Researcher: A tryptophan sits in a loop near the end of our target, a BetI-type transcriptional repressor C-terminal domain-containing protein from Streptomycetaceae.

The target reads: MNRGEAEGRTIAEMLRQALTELIPLDDARRAEFLVRLAFADQAAHNARLAGVQRETLVGIRSRVAQAIKNGTVCGEVAQGIDAADQVLGIVAFAEGLALHTHIDPDGTPKPAILAALDDHLGRVLTGTCRRAQLGWRPARPHPGTHSTPLPRWTAATL

The starting 84-residue minibinder reads: MKEEELEAILAIAAAIVAALSQYDEKLADKVEKFIKNDNIIKYLLDLLDFLIKYMDEEDDEAFEYFKEVAEFLKKEAEKIKEEE

Here is the predicted structure of the unmutated complex.
């Protein structure tokens, strides 16, 4: 069997990798998290910065929602899953892991954090993408499948 | 109002300096000269210009996030300056 195409990552694997960028599991991510905390602290009493922080969160949610919708199309996400509800849970969970890792790194070792994220994503991404199963190749890119790139600090790497 | 926004920009810029100091222990010394400026808007703009140039010259992927934040802060400080 020669599909002529490298096996792509599943939507779950792409989300895991993207959301892990929010979690301070190495020195570079810890440094970024501290700057994000400083921004959030100032946004709490500065309406312009609060607006930027809100737009960042909306952007992150939109990108995760698109991934879940793509999963429904390809079969990795069950029909009838409300993408908006799942996005809220997924993003909030990743942000909570980031905060716990920052506050209590010894109590939240990297393997435990990654396992918790995988378990959470596994509740939503329960199926297998038909493209990966059948070697199917899309005829063309879906128009509007990507949002306008956001700055890294505002988009949190998604 | 204006002072509160400048203080917010300064606090975030200080967090960037602290983050970059993990990669260059002498960075705080290099930026100390900007602290002596009595004009806070000029201090912030000069500091942010220095940090952006420093990160460009180092050309390190670890600095991309901090550079994007610094460029945003510079735009915000420039808006405040133009309101004078």

Modeller: The structures and binding effects here are all computed, not measured. Each variant is built on the best design so far, the incumbent, and compared with it.

Researcher: Is binding better after p.Glu5Asp in the binder's helix 1, or not?

Modeller: Predicted better, yes, and it becomes the incumbent. The starting design has no reliable placement, whereas Asp5 hydrogen-bonds to target Asn46 and forms a salt bridge with Arg48. The shorter side chain may hold its carboxylate suitably for both.

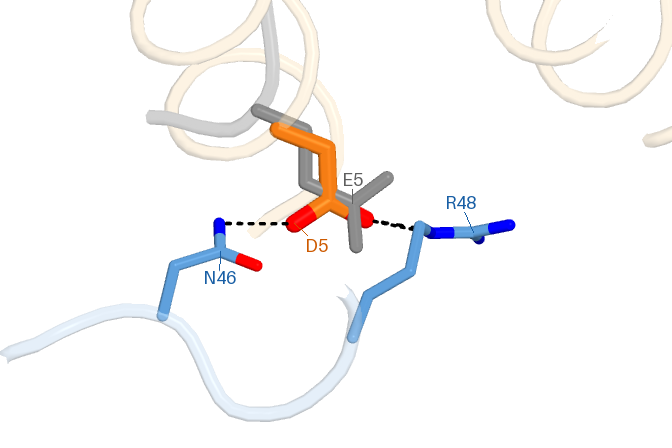
Here p.Glu5Asp appears with the old side chain gray, the new one orange, and target Asn46 and Arg48 blue. Each close-up shows one of several predicted models, with close polar atoms joined by dashes; the text goes by what most predictions agree on, which may be fewer bonds.

Researcher: Any binding penalty from p.Ile80Arg in helix 4?

Modeller: Yes, a large predicted penalty. Ile80 only grazes target Arg48, and with arginine there the binder's placement becomes uncertain. Repulsion between the positive charges is a plausible cause.

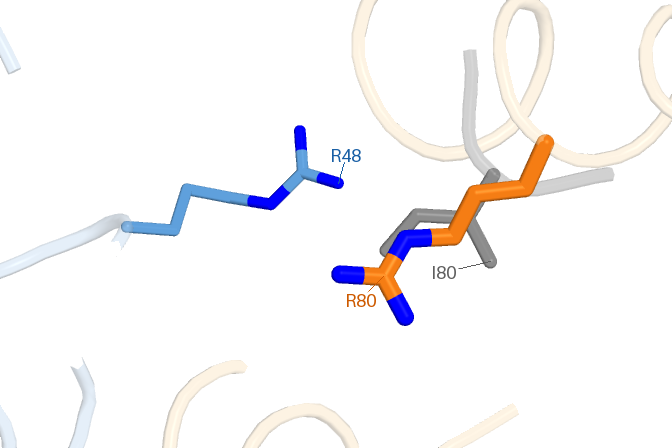
The p.Ile80Arg variant is laid onto the earlier design's pose, beside target Arg48.

Researcher: Is the binder worse than the incumbent after p.Ile12Phe in helix 1?

Modeller: Yes, it is expected to bind far worse. Ile12 rests against target Phe39 and Gln42, while the variant has no dependable binding geometry. A rigid ring probably fits poorly in that space.

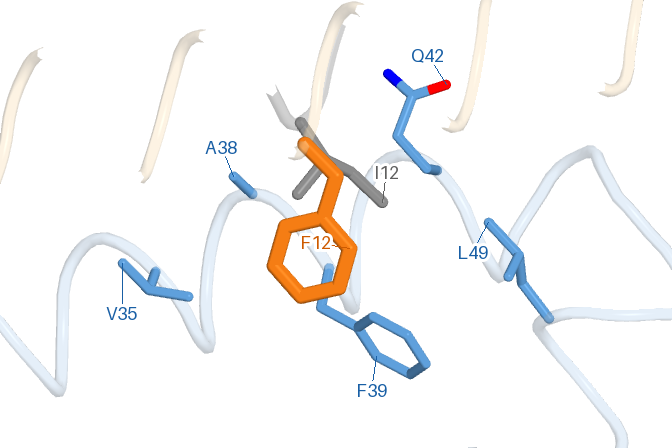
The p.Ile12Phe substitution is shown among target Val35, Ala38, Phe39, Gln42 and Leu49.

Researcher: Does p.Glu4Pro/p.Ile16Val, both in helix 1, leave binding unchanged?

Modeller: No, predicted binding goes down. Glu4 brushes target Asn46 and Ile16 sits against target Val35, but the variant cannot be placed reliably. Proline may disturb the helix, or valine may fall short of its partner; their effects aren't separated.

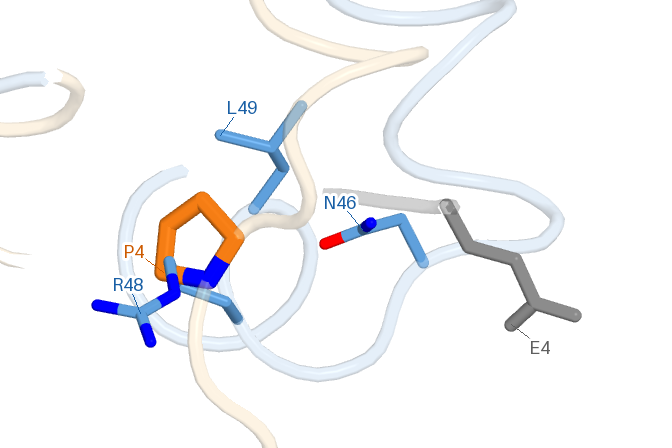
The p.Glu4Pro substitution is overlaid on the earlier pose, with target Asn46, Arg48 and Leu49.

Researcher: Does p.Glu64Gln/p.Tyr65His in helix 4 make the association less stable?

Modeller: Yes, the modelled association becomes far less stable. Glu64 only skims target Arg152, whereas Tyr65 lies against target Glu32, Val35, Arg36, Arg152 and Ala155. No convincing arrangement remains. The smaller, more polar histidine may cover that patch poorly, though either substitution could be responsible.

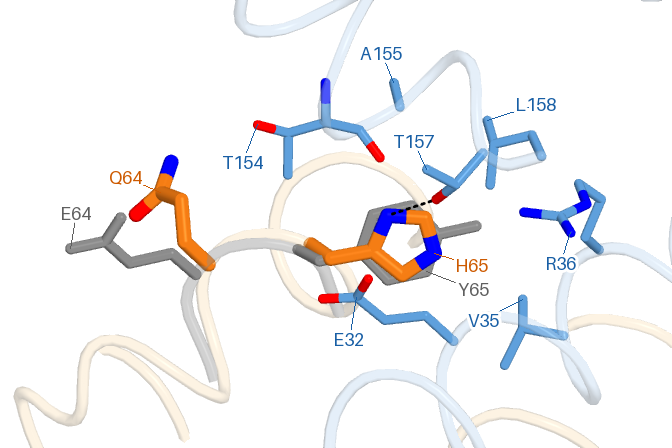
The p.Glu64Gln/p.Tyr65His pair appears with target residues including Glu32, Val35, Arg36 and Ala155.

Researcher: Predict the consequence of p.Asp5Asn for target engagement.

Modeller: Probably weaker engagement. Asp5's links to target Asn46 and Arg48 give way to an uncertain placement. Asparagine has a similar shape but cannot form a salt bridge, suggesting that the charge matters.

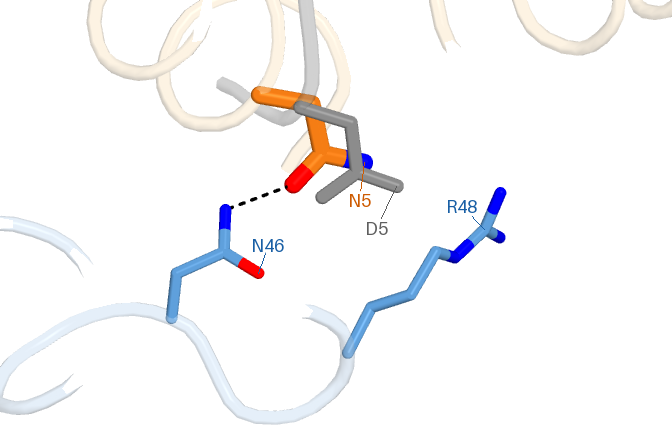
The p.Asp5Asn substitution is drawn with target Asn46 and Arg48.

Researcher: Is binding better after p.Ala8Leu in helix 1, or not?

Modeller: It's predicted to be far worse. Ala8 nestles against target Gln42, and the leucine variant has no clear docking position. I infer that there is little room beyond a methyl group.

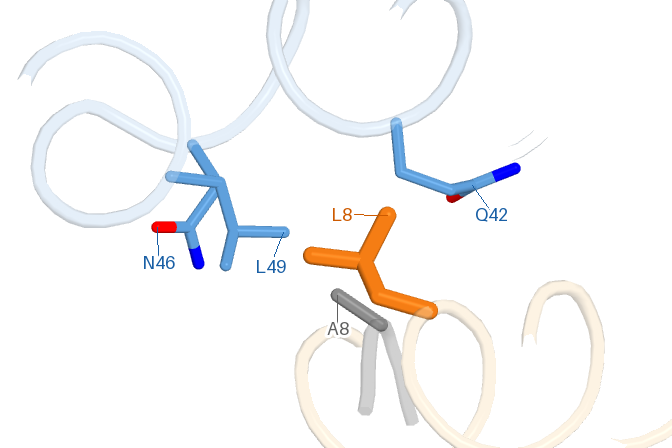
The p.Ala8Leu substitution appears beside target Gln42, Asn46 and Leu49.

Researcher: Any binding penalty from p.Asp5Ser?

Modeller: Yes, a computed penalty. The binder loses its well-defined position at target Asn46 and Arg48. With serine, asparagine and glutamate all trailing aspartate, this spot seems to need both negative charge and short reach.

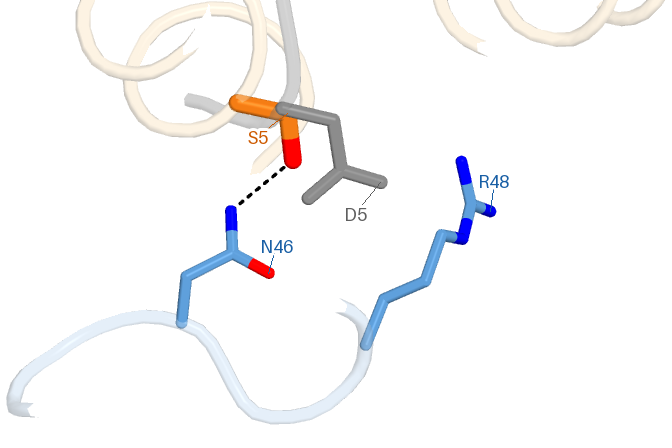
The p.Asp5Ser substitution is shown with target Asn46 and Arg48.

Researcher: Is the binder worse than the incumbent after p.Ile12Trp?

Modeller: Yes, it is predicted to bind worse. Isoleucine's fit against target Phe39 and Gln42 gives way to an unresolved interface. Aromatic shape seems unsuitable here, although size alone cannot explain why tryptophan costs less than phenylalanine.

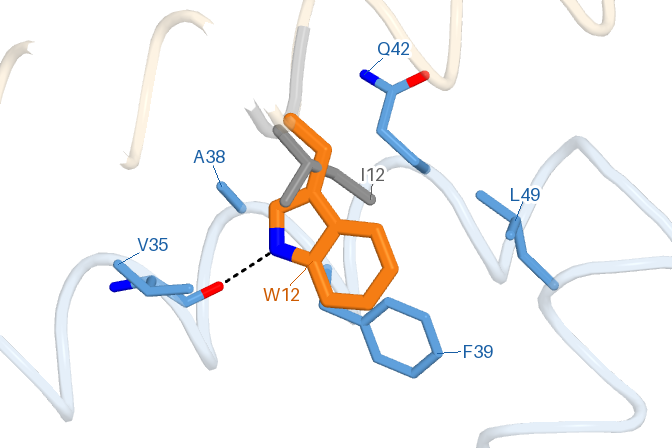
The p.Ile12Trp substitution appears among target Val35, Ala38, Phe39, Gln42 and Leu49.

Researcher: Does p.Glu4Gln leave binding unchanged?

Modeller: No, computed binding goes down, and the placement becomes doubtful. Glu4's faint contact with target Asn46 doesn't explain that. Both glutamine and proline remove a negative charge that may stabilize the start of the helix.

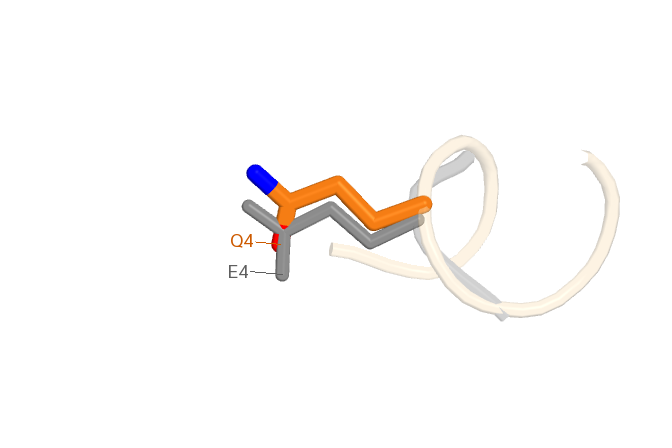
The p.Glu4Gln substitution is shown with no target residue near enough to draw.

Researcher: Does p.Gln22Ile in helix 1 make the association less stable?

Modeller: No, the modelled association becomes far more stable, making this the incumbent. Gln22 only grazes target Ala31 and Leu34, whereas Ile22 settles against Ala31, plausibly suiting that nonpolar surface. Binder Ala19 also gains contact with Ala31, and binder Glu68 gains a salt bridge to target Arg152.

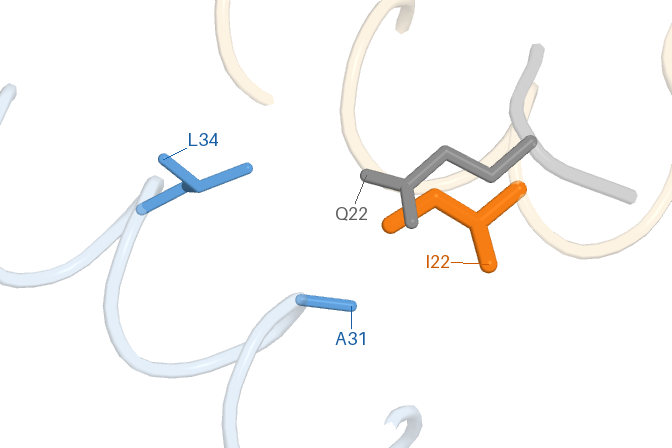
The p.Gln22Ile substitution is drawn beside target Ala31 and Leu34.

Researcher: Predict the consequence of p.Glu71Lys in helix 4 for target engagement.

Modeller: Probably much weaker engagement. Neither side chain contacts the target consistently, but binder Glu68 loses its salt bridge to target Arg152. Lysine, a helical turn away, might compete for Glu68 or repel the arginine.

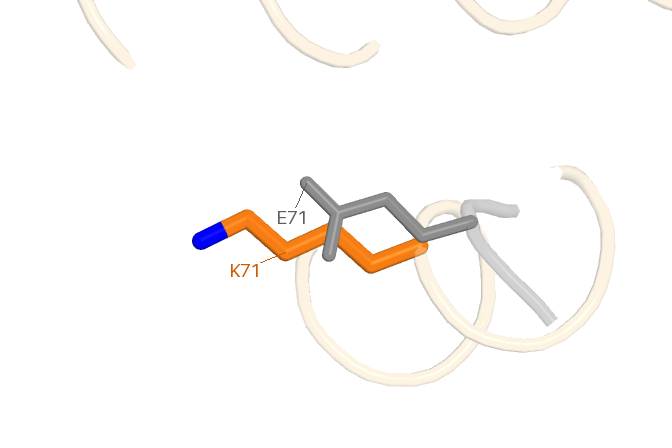
The p.Glu71Lys substitution appears with no target residue within drawing range.

Researcher: Is binding better after p.Ala15Phe/p.Tyr65Glu, in helices 1 and 4, or not?

Modeller: It's predicted to be far worse. In the incumbent, Ala15 lightly meets target Val35 and Ala38, and Tyr65 rests on target Glu32 and Val35. The variant has no trustworthy placement. Phenylalanine could crowd the interface, glutamate could repel Glu32, or both.

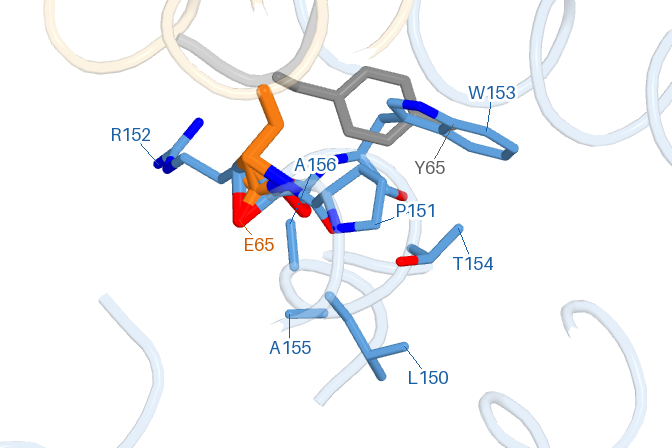
The p.Tyr65Glu substitution is shown with target Leu150 through Ala156.

Researcher: Any binding penalty from p.Tyr65Phe/p.Phe72Gln in helix 4?

Modeller: None; it's a large predicted bonus, and this becomes the incumbent. Phe65 keeps tyrosine's contacts with target Glu32 and Val35 and adds Arg36, Arg152 and Trp153. Binder position 72 stays against target Val52 but trades Phe39 for Trp153.

Elsewhere, binder Glu76 gains contact with Val52, while Ile22 loses its packing against target Ala31 and Glu68 its bridge to Arg152. Shedding the hydroxyl and a bulky ring may let the target's tryptophan loop settle closer, but neither substitution can take the credit alone.

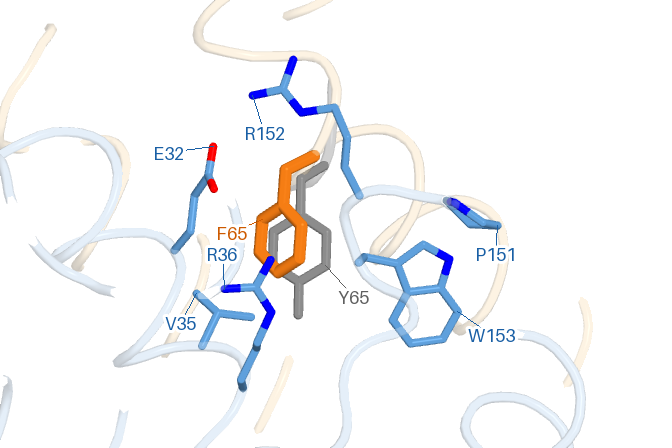
The p.Tyr65Phe substitution appears with target Glu32, Val35, Arg36, Pro151, Arg152 and Trp153.

Researcher: Is the binder worse than the incumbent after p.Tyr23Phe in helix 1?

Modeller: No, it is expected to bind about the same, so the incumbent stays. Phe23 rests against target Ala28, which tyrosine only brushes, but binder Phe65, Glu68 and Val69 lose their packing against target Trp153. The gain and losses may cancel.

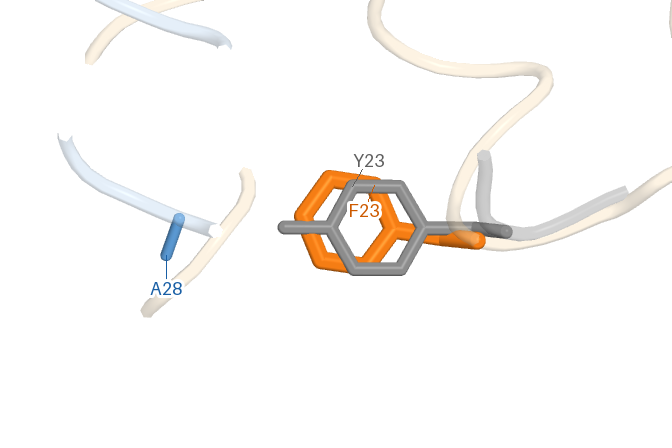
The p.Tyr23Phe substitution is drawn beside target Ala28.

Researcher: Does p.Ala18Glu in helix 1 leave binding unchanged?

Modeller: Yes, predicted binding is essentially unchanged, and the substitution isn't kept. Neither residue makes lasting contact with the target, so the added charge probably faces solvent.

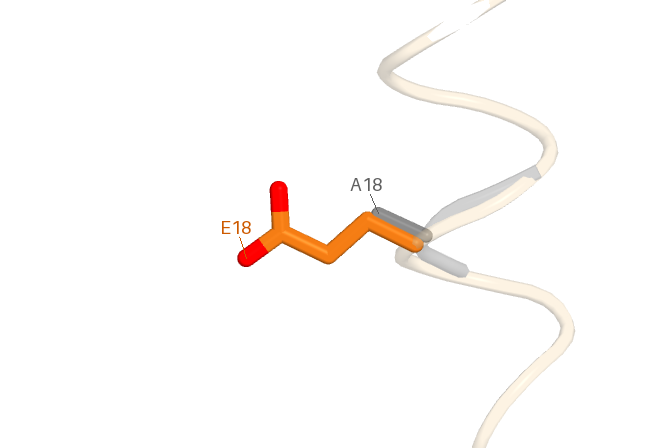
The p.Ala18Glu substitution is shown with no target residue close enough to include.

Researcher: Which design comes out best overall?

Modeller: The one carrying p.Glu5Asp/p.Gln22Ile/p.Tyr65Phe/p.Phe72Gln, which has a confidently modelled interface and is predicted to bind far better than the start.

Its sequence reads: MKEEDLEAILAIAAAIVAALSIYDEKLADKVEKFIKNDNIIKYLLDLLDFLIKYMDEEDDEAFEFFKEVAEQLKKEAEKIKEEE

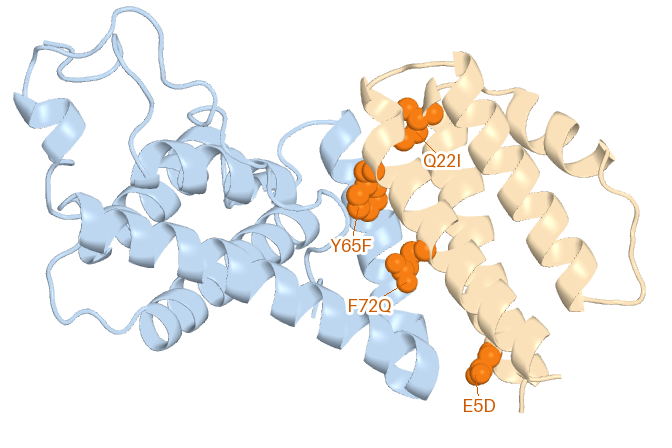
The whole final complex shows the target in pale blue, the binder in pale orange, and side chains that differ from the start as orange spheres.

Researcher: What does this target want from a binder?

Modeller: The predictions favor a largely nonpolar face formed by helices 1 and 4, with acidic residues at its edge. On helix 1, they favor a short acid at position 5 for target Asn46 and Arg48, a small residue at 8 against Gln42, and isoleucine at 12 against Phe39 and Gln42. Binder Ile16 and Ala19 cover target Val35 and Ala31. Isoleucine is favored over glutamine at 22, although its own packing doesn't persist.

On helix 4, they favor Phe65 together with Gln72, which join Glu68 and Val69 around the target's Trp153. Binder Phe66 lies on target Ala31, Glu32 and Val35, binder Glu61 makes a backbone hydrogen bond to target Arg152, and binder Glu83 forms a salt bridge with target Arg48, though no variant tests those positions.

The predictions argue against leucine at binder position 8, aromatic rings at 12, removing the negative charge at 4 or 5, and adding positive charge at 71 or 80. Histidine and glutamate at 65 also look unfavorable, but that evidence comes only from paired substitutions.